# Side-chain substitutions in a minibinder against an HPt domain protein

Our target is an HPt domain-containing protein from Thalassolituus.

Here is the target sequence: MDALDIEAITTLREIMDDEFDDLIDIYIRDADERVLAIRALYESHDAATLRMTTHSFKGASSNVCALGLAKIAQSIENAAHSGQLDGLDASIELLETTYQEVRHDLLALHS

And here is our starting minibinder: MKKLSELMEGLTPKEREIVIKEAERIKDKAKKSTDEELTRYASGLFFLHKIKNGISFSSERFVGIIKQLLQ

Modelled complex:
Amino acid sequence: MDALDIEAITTLREIMDDEFDDLIDIYIRDADERVLAIRALYESHDAATLRMTTHSFKGASSNVCALGLAKIAQSIENAAHSGQLDGLDASIELLETTYQEVRHDLLALHS
Amino acid sequence: MKKLSELMEGLTPKEREIVIKEAERIKDKAKKSTDEELTRYASGLFFLHKIKNGISFSSERFVGIIKQLLQ
Repeated sequence: MDALDIEAITTLREIMDDEFDDLIDIYIRDADERVLAIRALYESHDAATLRMTTHSFKGASSNVCALGLAKIAQSIENAAHSGQLDGLDASIELLETTYQEVRHDLLALHS
Repeated sequence: MKKLSELMEGLTPKEREIVIKEAERIKDKAKKSTDEELTRYASGLFFLHKIKNGISFSSERFVGIIKQLLQ
């Protein structure tokens, strides 16, 4: 599954016209903060806040058609919900690298 | 939520203007869209307006109103 659905986000850009850049700016500003928070919450073992933060990040990522990224966030949310935080290093790293790819692609669509 | 008037009940004048404008904006694209595609477009528009304009109702309600305005 591709991290960002390029066809879907391109169609959304056509629909939103002038407001598309605003959508991308809002998402990236929020997501930059949330991805950093997700890492910190994982390291501090705050499972409850991690679950809520990944849930929010998942929703925002879906709204910009980043479905593969949302799926990664879902898996971290599930682990946090069950309280199984040990062994999530790889998932957190995958979230971070995948977000940077999505971020790059979204900025390329941004004017 | 059976009638458009019931779906729009309790929306502020600004919120009503937003949903009507956005339905009109996507009207032509919606004619060529599956239900899933239309849901995706309306959800993106909701996200923009929730943050930008602070709308007070759910994504599900926003999407439902958009779909009802289009047919």

None of these binders has been made or tested, so every structure and every effect on binding is a prediction.

## Lysine 21 to histidine

We begin in the binder's second helix, setting the lysine 21 to histidine mutant against the starting design: the two are predicted to bind about equally. Neither can be placed reliably on the target, so we have no contacts to interpret. The starting design remains the current lead.

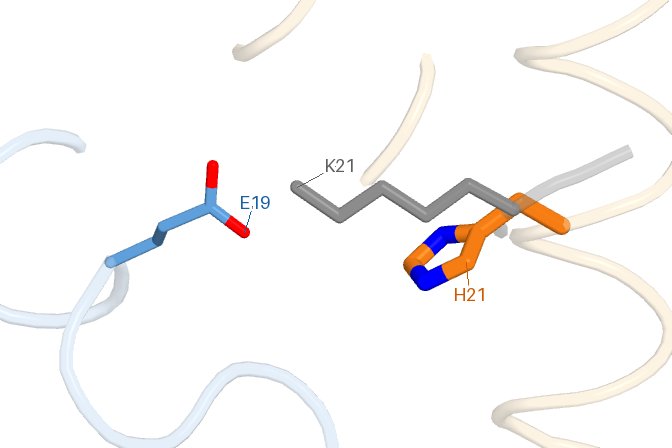
Lysine 21 to histidine is shown with target Glu19, with the old side chain in gray, the new one in orange and the target in blue. In every panel, a dashed line is a polar contact in that particular model; the discussion ignores those that don't recur across predictions.

## Leucine 45 to histidine

If the binder takes on leucine 45 to histidine, in its third helix, its engagement with the target is expected to suffer. Histidine is more polar than leucine, but with both complexes uncertain, we cannot tell whether that is the cause. We keep leucine.

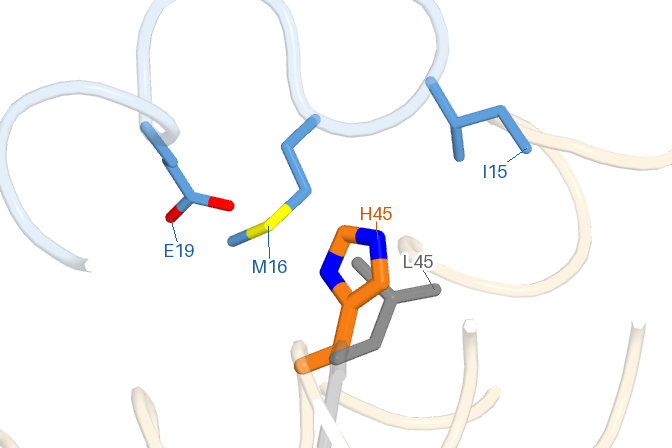
Leucine 45 to histidine appears with target Ile15, Met16 and Glu19.

## Arginine 25 to tyrosine

Predicted binding strength for the arginine 25 to tyrosine mutant is lower than for the current lead. The second helix trades a positive charge for an aromatic ring, though we still lack a dependable structure to explain the loss. Arginine stays.

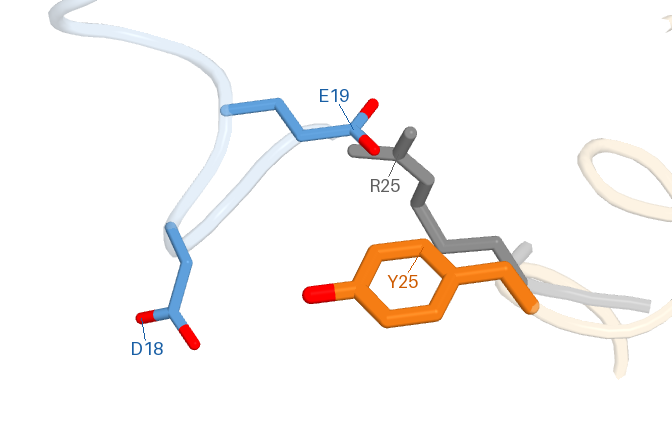
Arginine 25 to tyrosine is drawn with target Asp18 and Glu19, the old binder overlaid on the new pose.

## Isoleucine 51 to valine and lysine 52 to arginine

Under isoleucine 51 to valine and lysine 52 to arginine, computed affinity holds roughly steady. Both third-helix substitutions are conservative, one preserving a branched hydrocarbon and the other a positive charge. The binder's placement remains unresolved, and we carry neither forward.

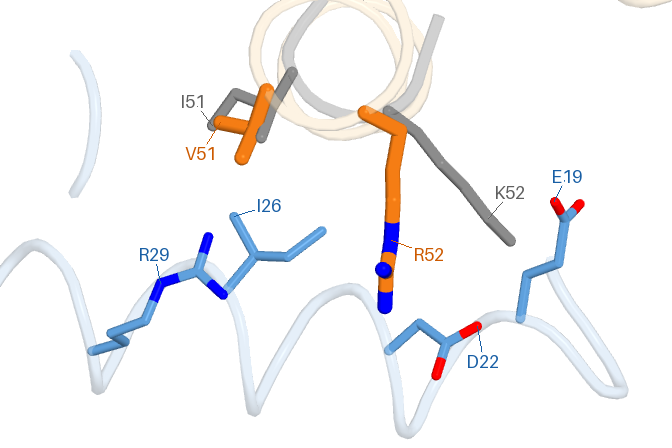
Isoleucine 51 to valine and lysine 52 to arginine appear with target Glu19, Asp22, Ile26 and Arg29.

## Phenylalanine 47 to leucine and leucine 48 to methionine

What we model here is phenylalanine 47 to leucine together with leucine 48 to methionine, and the pair is predicted to enhance binding greatly. Where we had no reliable placement, we now have an interface to read. From the binder's third helix, Leu47 nestles against target Leu23, Tyr27, Ala60 and Asn63, while Met48 lies against target Leu23 and Ile26.

This patch is largely hydrophobic. Leucine may fit it better than a broad, rigid ring does, and flexible methionine may adapt to the surface alongside. Because the substitutions arrive together, we cannot divide the credit. The double mutant becomes the current lead.

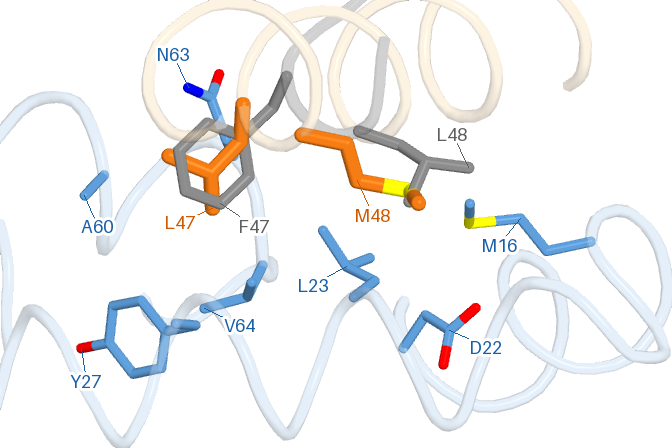
Phenylalanine 47 to leucine and leucine 48 to methionine appear with target Met16, Asp22, Leu23, Tyr27, Ala60, Asn63 and Val64.

## Phenylalanine 46 to tryptophan

With phenylalanine 46 to tryptophan, also in the third helix, the binder's predicted affinity falls. Phenylalanine only grazes target Asn63, whereas the larger ring rests against it. Elsewhere, binder Lys29 gains contact with target Ile15 but loses its salt bridge to target Glu19. Perhaps the added packing does not repay that loss. We keep phenylalanine.

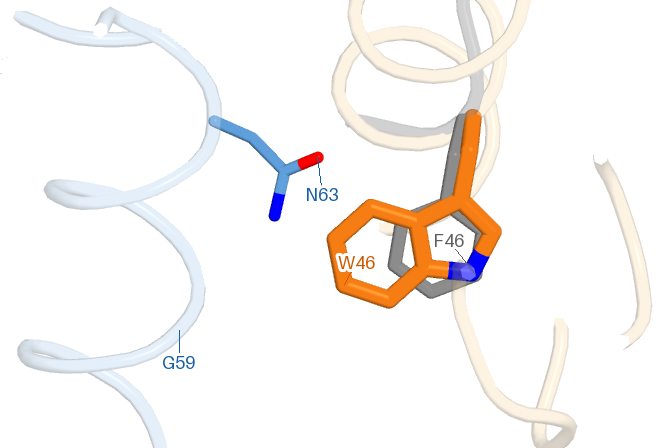
Phenylalanine 46 to tryptophan is shown with target Gly59 and Asn63.

## Arginine 40 to tyrosine and isoleucine 51 to leucine

So, arginine 40 to tyrosine plus isoleucine 51 to leucine, versus the current lead: modelled binding is about the same. Early in the binder's third helix, Arg40 lies against target Ala8, Leu12 and Cys65, while tyrosine meets Ala8 and Thr11. At binder position 51, either side chain touches target Ile26 and Asp30.

Binder Lys29 again exchanges its salt bridge with target Glu19 for contact with Ile15, and binder Met48 loses target Ile26. These shifts may cancel, or each may matter little. We adopt neither substitution.

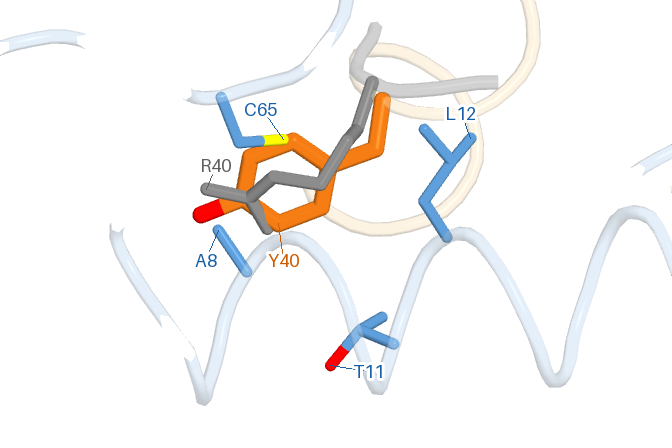
Arginine 40 to tyrosine appears with target Ala8, Thr11, Leu12 and Cys65.

## Methionine 48 to phenylalanine

If the binder takes on methionine 48 to phenylalanine, its engagement is expected to be severely impaired. Methionine reaches target Leu23 and Ile26; the ring keeps Leu23 but meets Met16 and Glu19 in place of Ile26.

The effects spread. Binder Lys29 loses both its hydrogen bond to the backbone of target Ile15 and its salt bridge to Glu19, and binder Glu37 leaves Ile15 too. The binder's Arg25 and its own Ile26 move onto target Ile15, with Arg25 also hydrogen bonding to the backbone of target Met16. A plausible reading is that the rigid ring forces a poorer arrangement on the wider interface. Methionine stays.

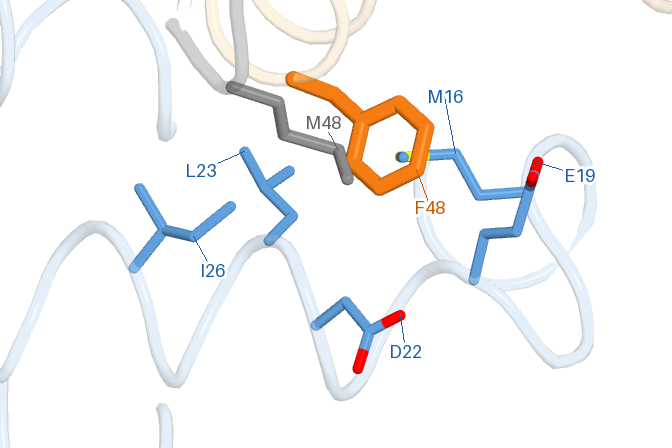
Methionine 48 to phenylalanine is drawn with target Met16, Glu19, Asp22, Leu23 and Ile26.

## Serine 33 to leucine

Computed binding strength for the serine 33 to leucine mutant is higher than for the current lead. Serine, in the loop before the binder's third helix, makes no lasting contact with the target. Leucine reaches target Ile15, and the gain probably comes from shielding two hydrocarbon surfaces from water without giving up an existing contact. This mutant is now the current lead.

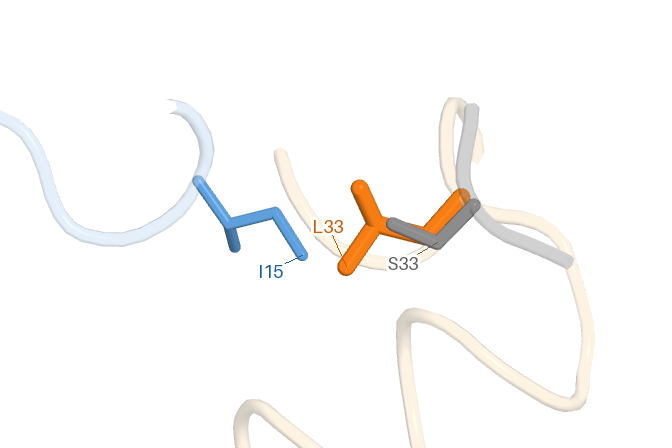
Serine 33 to leucine is shown with target Ile15.

## Arginine 40 to methionine

Under arginine 40 to methionine, predicted affinity stays about level. Methionine retains arginine's contacts with target Ala8, Leu12 and Cys65 and adds Thr11. That suggests the positive charge is dispensable here, and that touching more residues does not automatically help. The current lead keeps arginine.

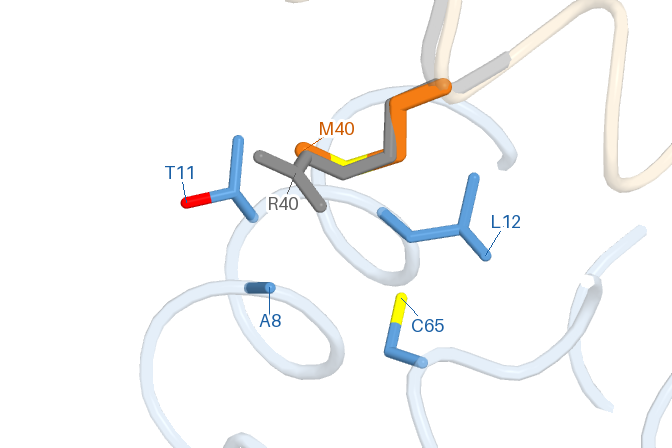
Arginine 40 to methionine appears with target Ala8, Thr11, Leu12 and Cys65.

## Tyrosine 41 to asparagine

Next we model tyrosine 41 to asparagine, and the prediction is a large loss of binding. This third-helix tyrosine does two jobs: it presses against target Ile15 and Met16, and it hydrogen bonds to target Glu19. With asparagine, we can no longer say where the binder sits. The short, polar amide probably can neither cover the hydrophobic pair nor match tyrosine's reach. We keep tyrosine.

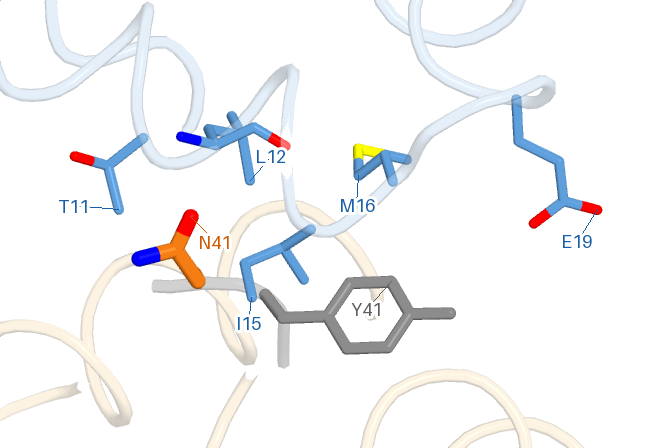
Tyrosine 41 to asparagine is drawn with target Thr11, Leu12, Ile15, Met16 and Glu19.

## Arginine 25 to serine and methionine 48 to arginine

With arginine 25 to serine and methionine 48 to arginine, computed affinity falls steeply. Binder Arg25 forms a salt bridge with target Glu19, while serine holds no steady contact. The new binder Arg48 pairs with Glu19 instead and still touches target Ile26, but lacks methionine's contact with Leu23. Binder Lys52 also gains a salt bridge to target Asp22.

So new ion pairs do not rescue this mutant. Bringing a charge to a hydrophobic patch may be costly, although we cannot separate that from losing Arg25. Both substitutions are dropped.

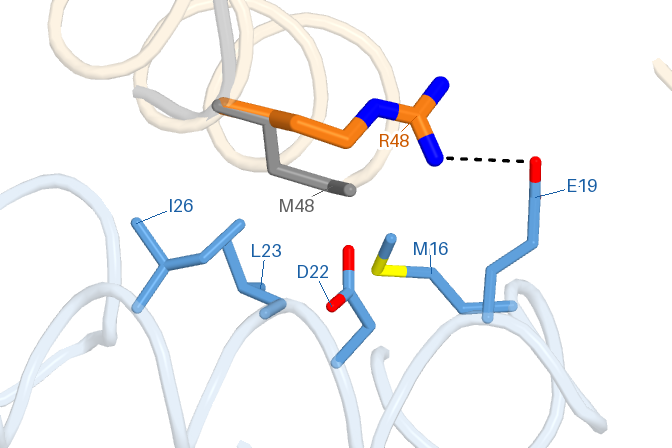
Methionine 48 to arginine appears with target Met16, Glu19, Asp22, Leu23 and Ile26.

## Serine 43 to threonine

So, serine 43 to threonine versus the current lead: the mutant is predicted to bind more weakly. This third-helix serine just brushes target Asn63. Threonine makes fuller contact, but Ser59, in the binder's fourth helix, loses its hydrogen bond to that same asparagine.

Binder Arg40 also leaves target Leu12 and Cys65 for Ile15, binder Met48 picks up target Asp22, and binder Lys29 gains a hydrogen bond to the backbone of target Met16. One extra methyl group may be enough to nudge the helix from its preferred seat. Serine stays.

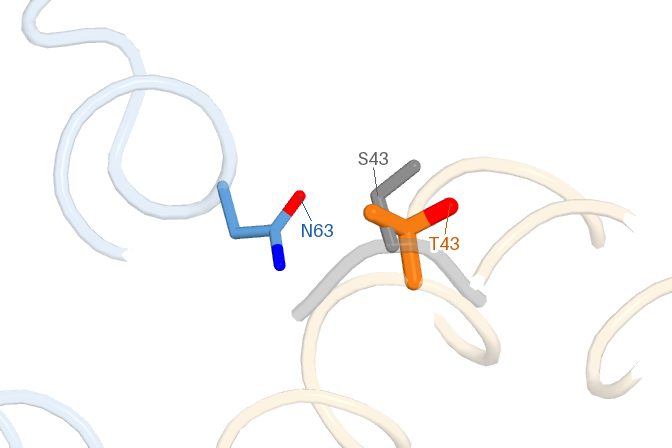
Serine 43 to threonine is shown with target Asn63.

## Arginine 40 to leucine

If the binder takes on arginine 40 to leucine, its engagement with the target is expected to improve. Where arginine touches target Ala8, Leu12 and Cys65, leucine touches Ala8 and Thr11. Contacts alone do not explain the gain, since the tyrosine and methionine mutants also reach those two. Leucine may benefit from being compact, comfortable in a helix and less flexible than methionine. It joins the current lead.

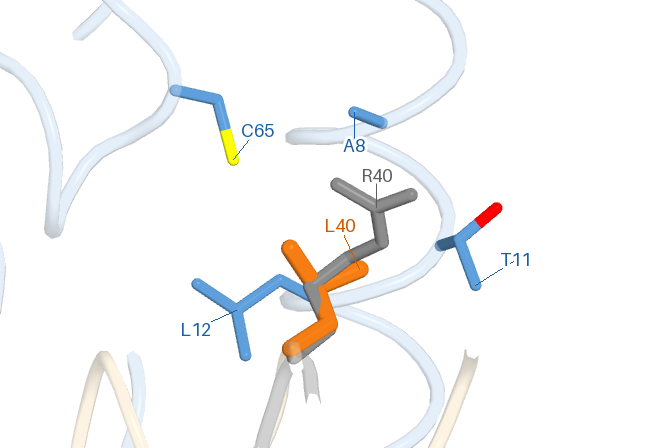
Arginine 40 to leucine appears with target Ala8, Thr11, Leu12 and Cys65.

## Leucine 45 to arginine and leucine 47 to aspartate

Modelled binding strength for leucine 45 to arginine with leucine 47 to aspartate is far lower than for the current lead. Binder Leu45 only skims target Met16 and Glu19, whereas binder Leu47 sits among target Leu23, Tyr27, Ala60 and Asn63. The mutant has no trustworthy placement. Burying aspartate's charge is a likely penalty, but position 45 may contribute, since histidine there is also unfavorable. Both leucines stay.

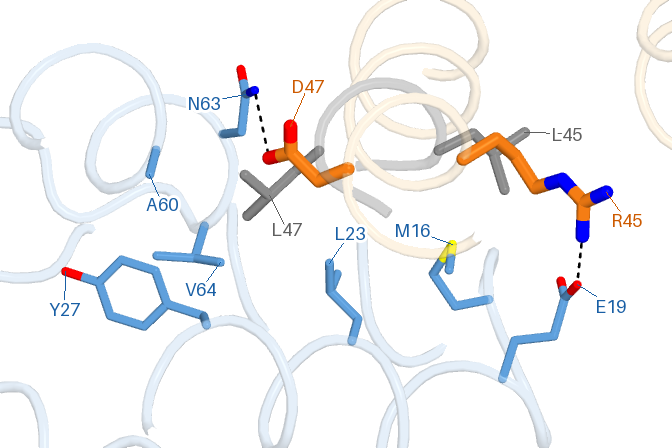
Leucine 45 to arginine and leucine 47 to aspartate appear with target Met16, Glu19, Leu23, Tyr27, Ala60, Asn63 and Val64.

## Leucine 33 to phenylalanine and lysine 52 to methionine

Under leucine 33 to phenylalanine and lysine 52 to methionine, predicted affinity goes down. Binder position 33 still meets target Ile15, position 52 still meets target Ile26, and binder Lys29 gains a salt bridge to target Glu19. The contacts therefore do not account for the decline, and we cannot assign it to either substitution. We keep neither.

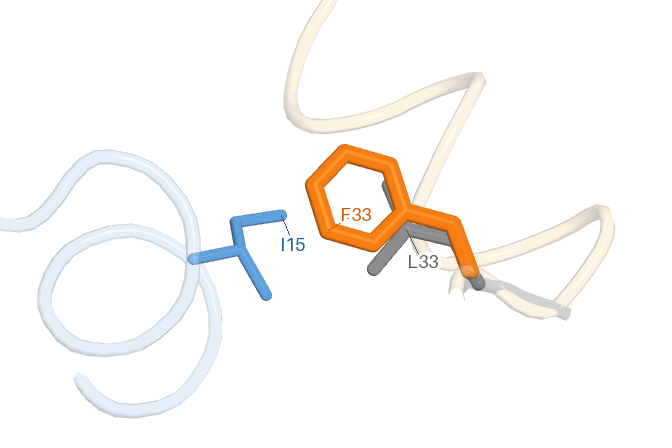
Leucine 33 to phenylalanine is shown with target Ile15.

## The resulting design

Our best design combines serine 33 to leucine, arginine 40 to leucine, phenylalanine 47 to leucine and leucine 48 to methionine. It is predicted to bind far better than the starting design, through a confidently modelled interface.

Here is its sequence: MKKLSELMEGLTPKEREIVIKEAERIKDKAKKLTDEELTLYASGLFLMHKIKNGISFSSERFVGIIKQLLQ

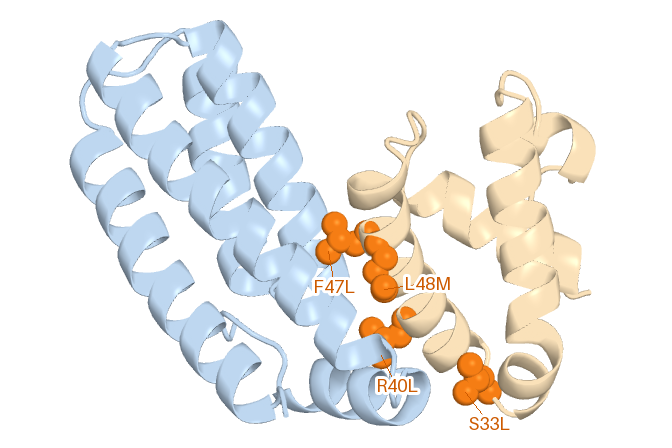
The whole complex shows the target in pale blue and the binder in pale orange, with side chains that differ from the start as orange spheres.

## What this target wants from a binder

The predictions favor an interface carried by the binder's third helix, with medium-sized hydrophobic side chains. Binder Leu47 and Met48 together cover the patch around target Leu23, Ile26, Tyr27 and Ala60. Position 41 favors tyrosine, which combines packing against target Ile15 and Met16 with a hydrogen bond to Glu19. Leucine is the preferred choice among those tried at binder position 40, facing target Ala8 and Thr11, and at loop position 33, facing target Ile15.

Around that core, binder Ile51 and Lys52 rest on target Ile26, and binder Glu37 on target Ile15. Polar links run from binder Arg25 to target Glu19, from binder Lys29 to the backbone of target Ile15, and from binder Ser59 to target Asn63. Binder Glu22 sits near the like charge of target Glu19, a possible liability that none of our mutants probes.

The predictions disfavor extra bulk at binder positions 43 and 46, phenylalanine at 48 and a short polar side chain at 41. They also count heavily against both double mutants that put a charge at 47 or 48. Above all, they favor a well-fitted hydrophobic core with its surrounding polar links intact.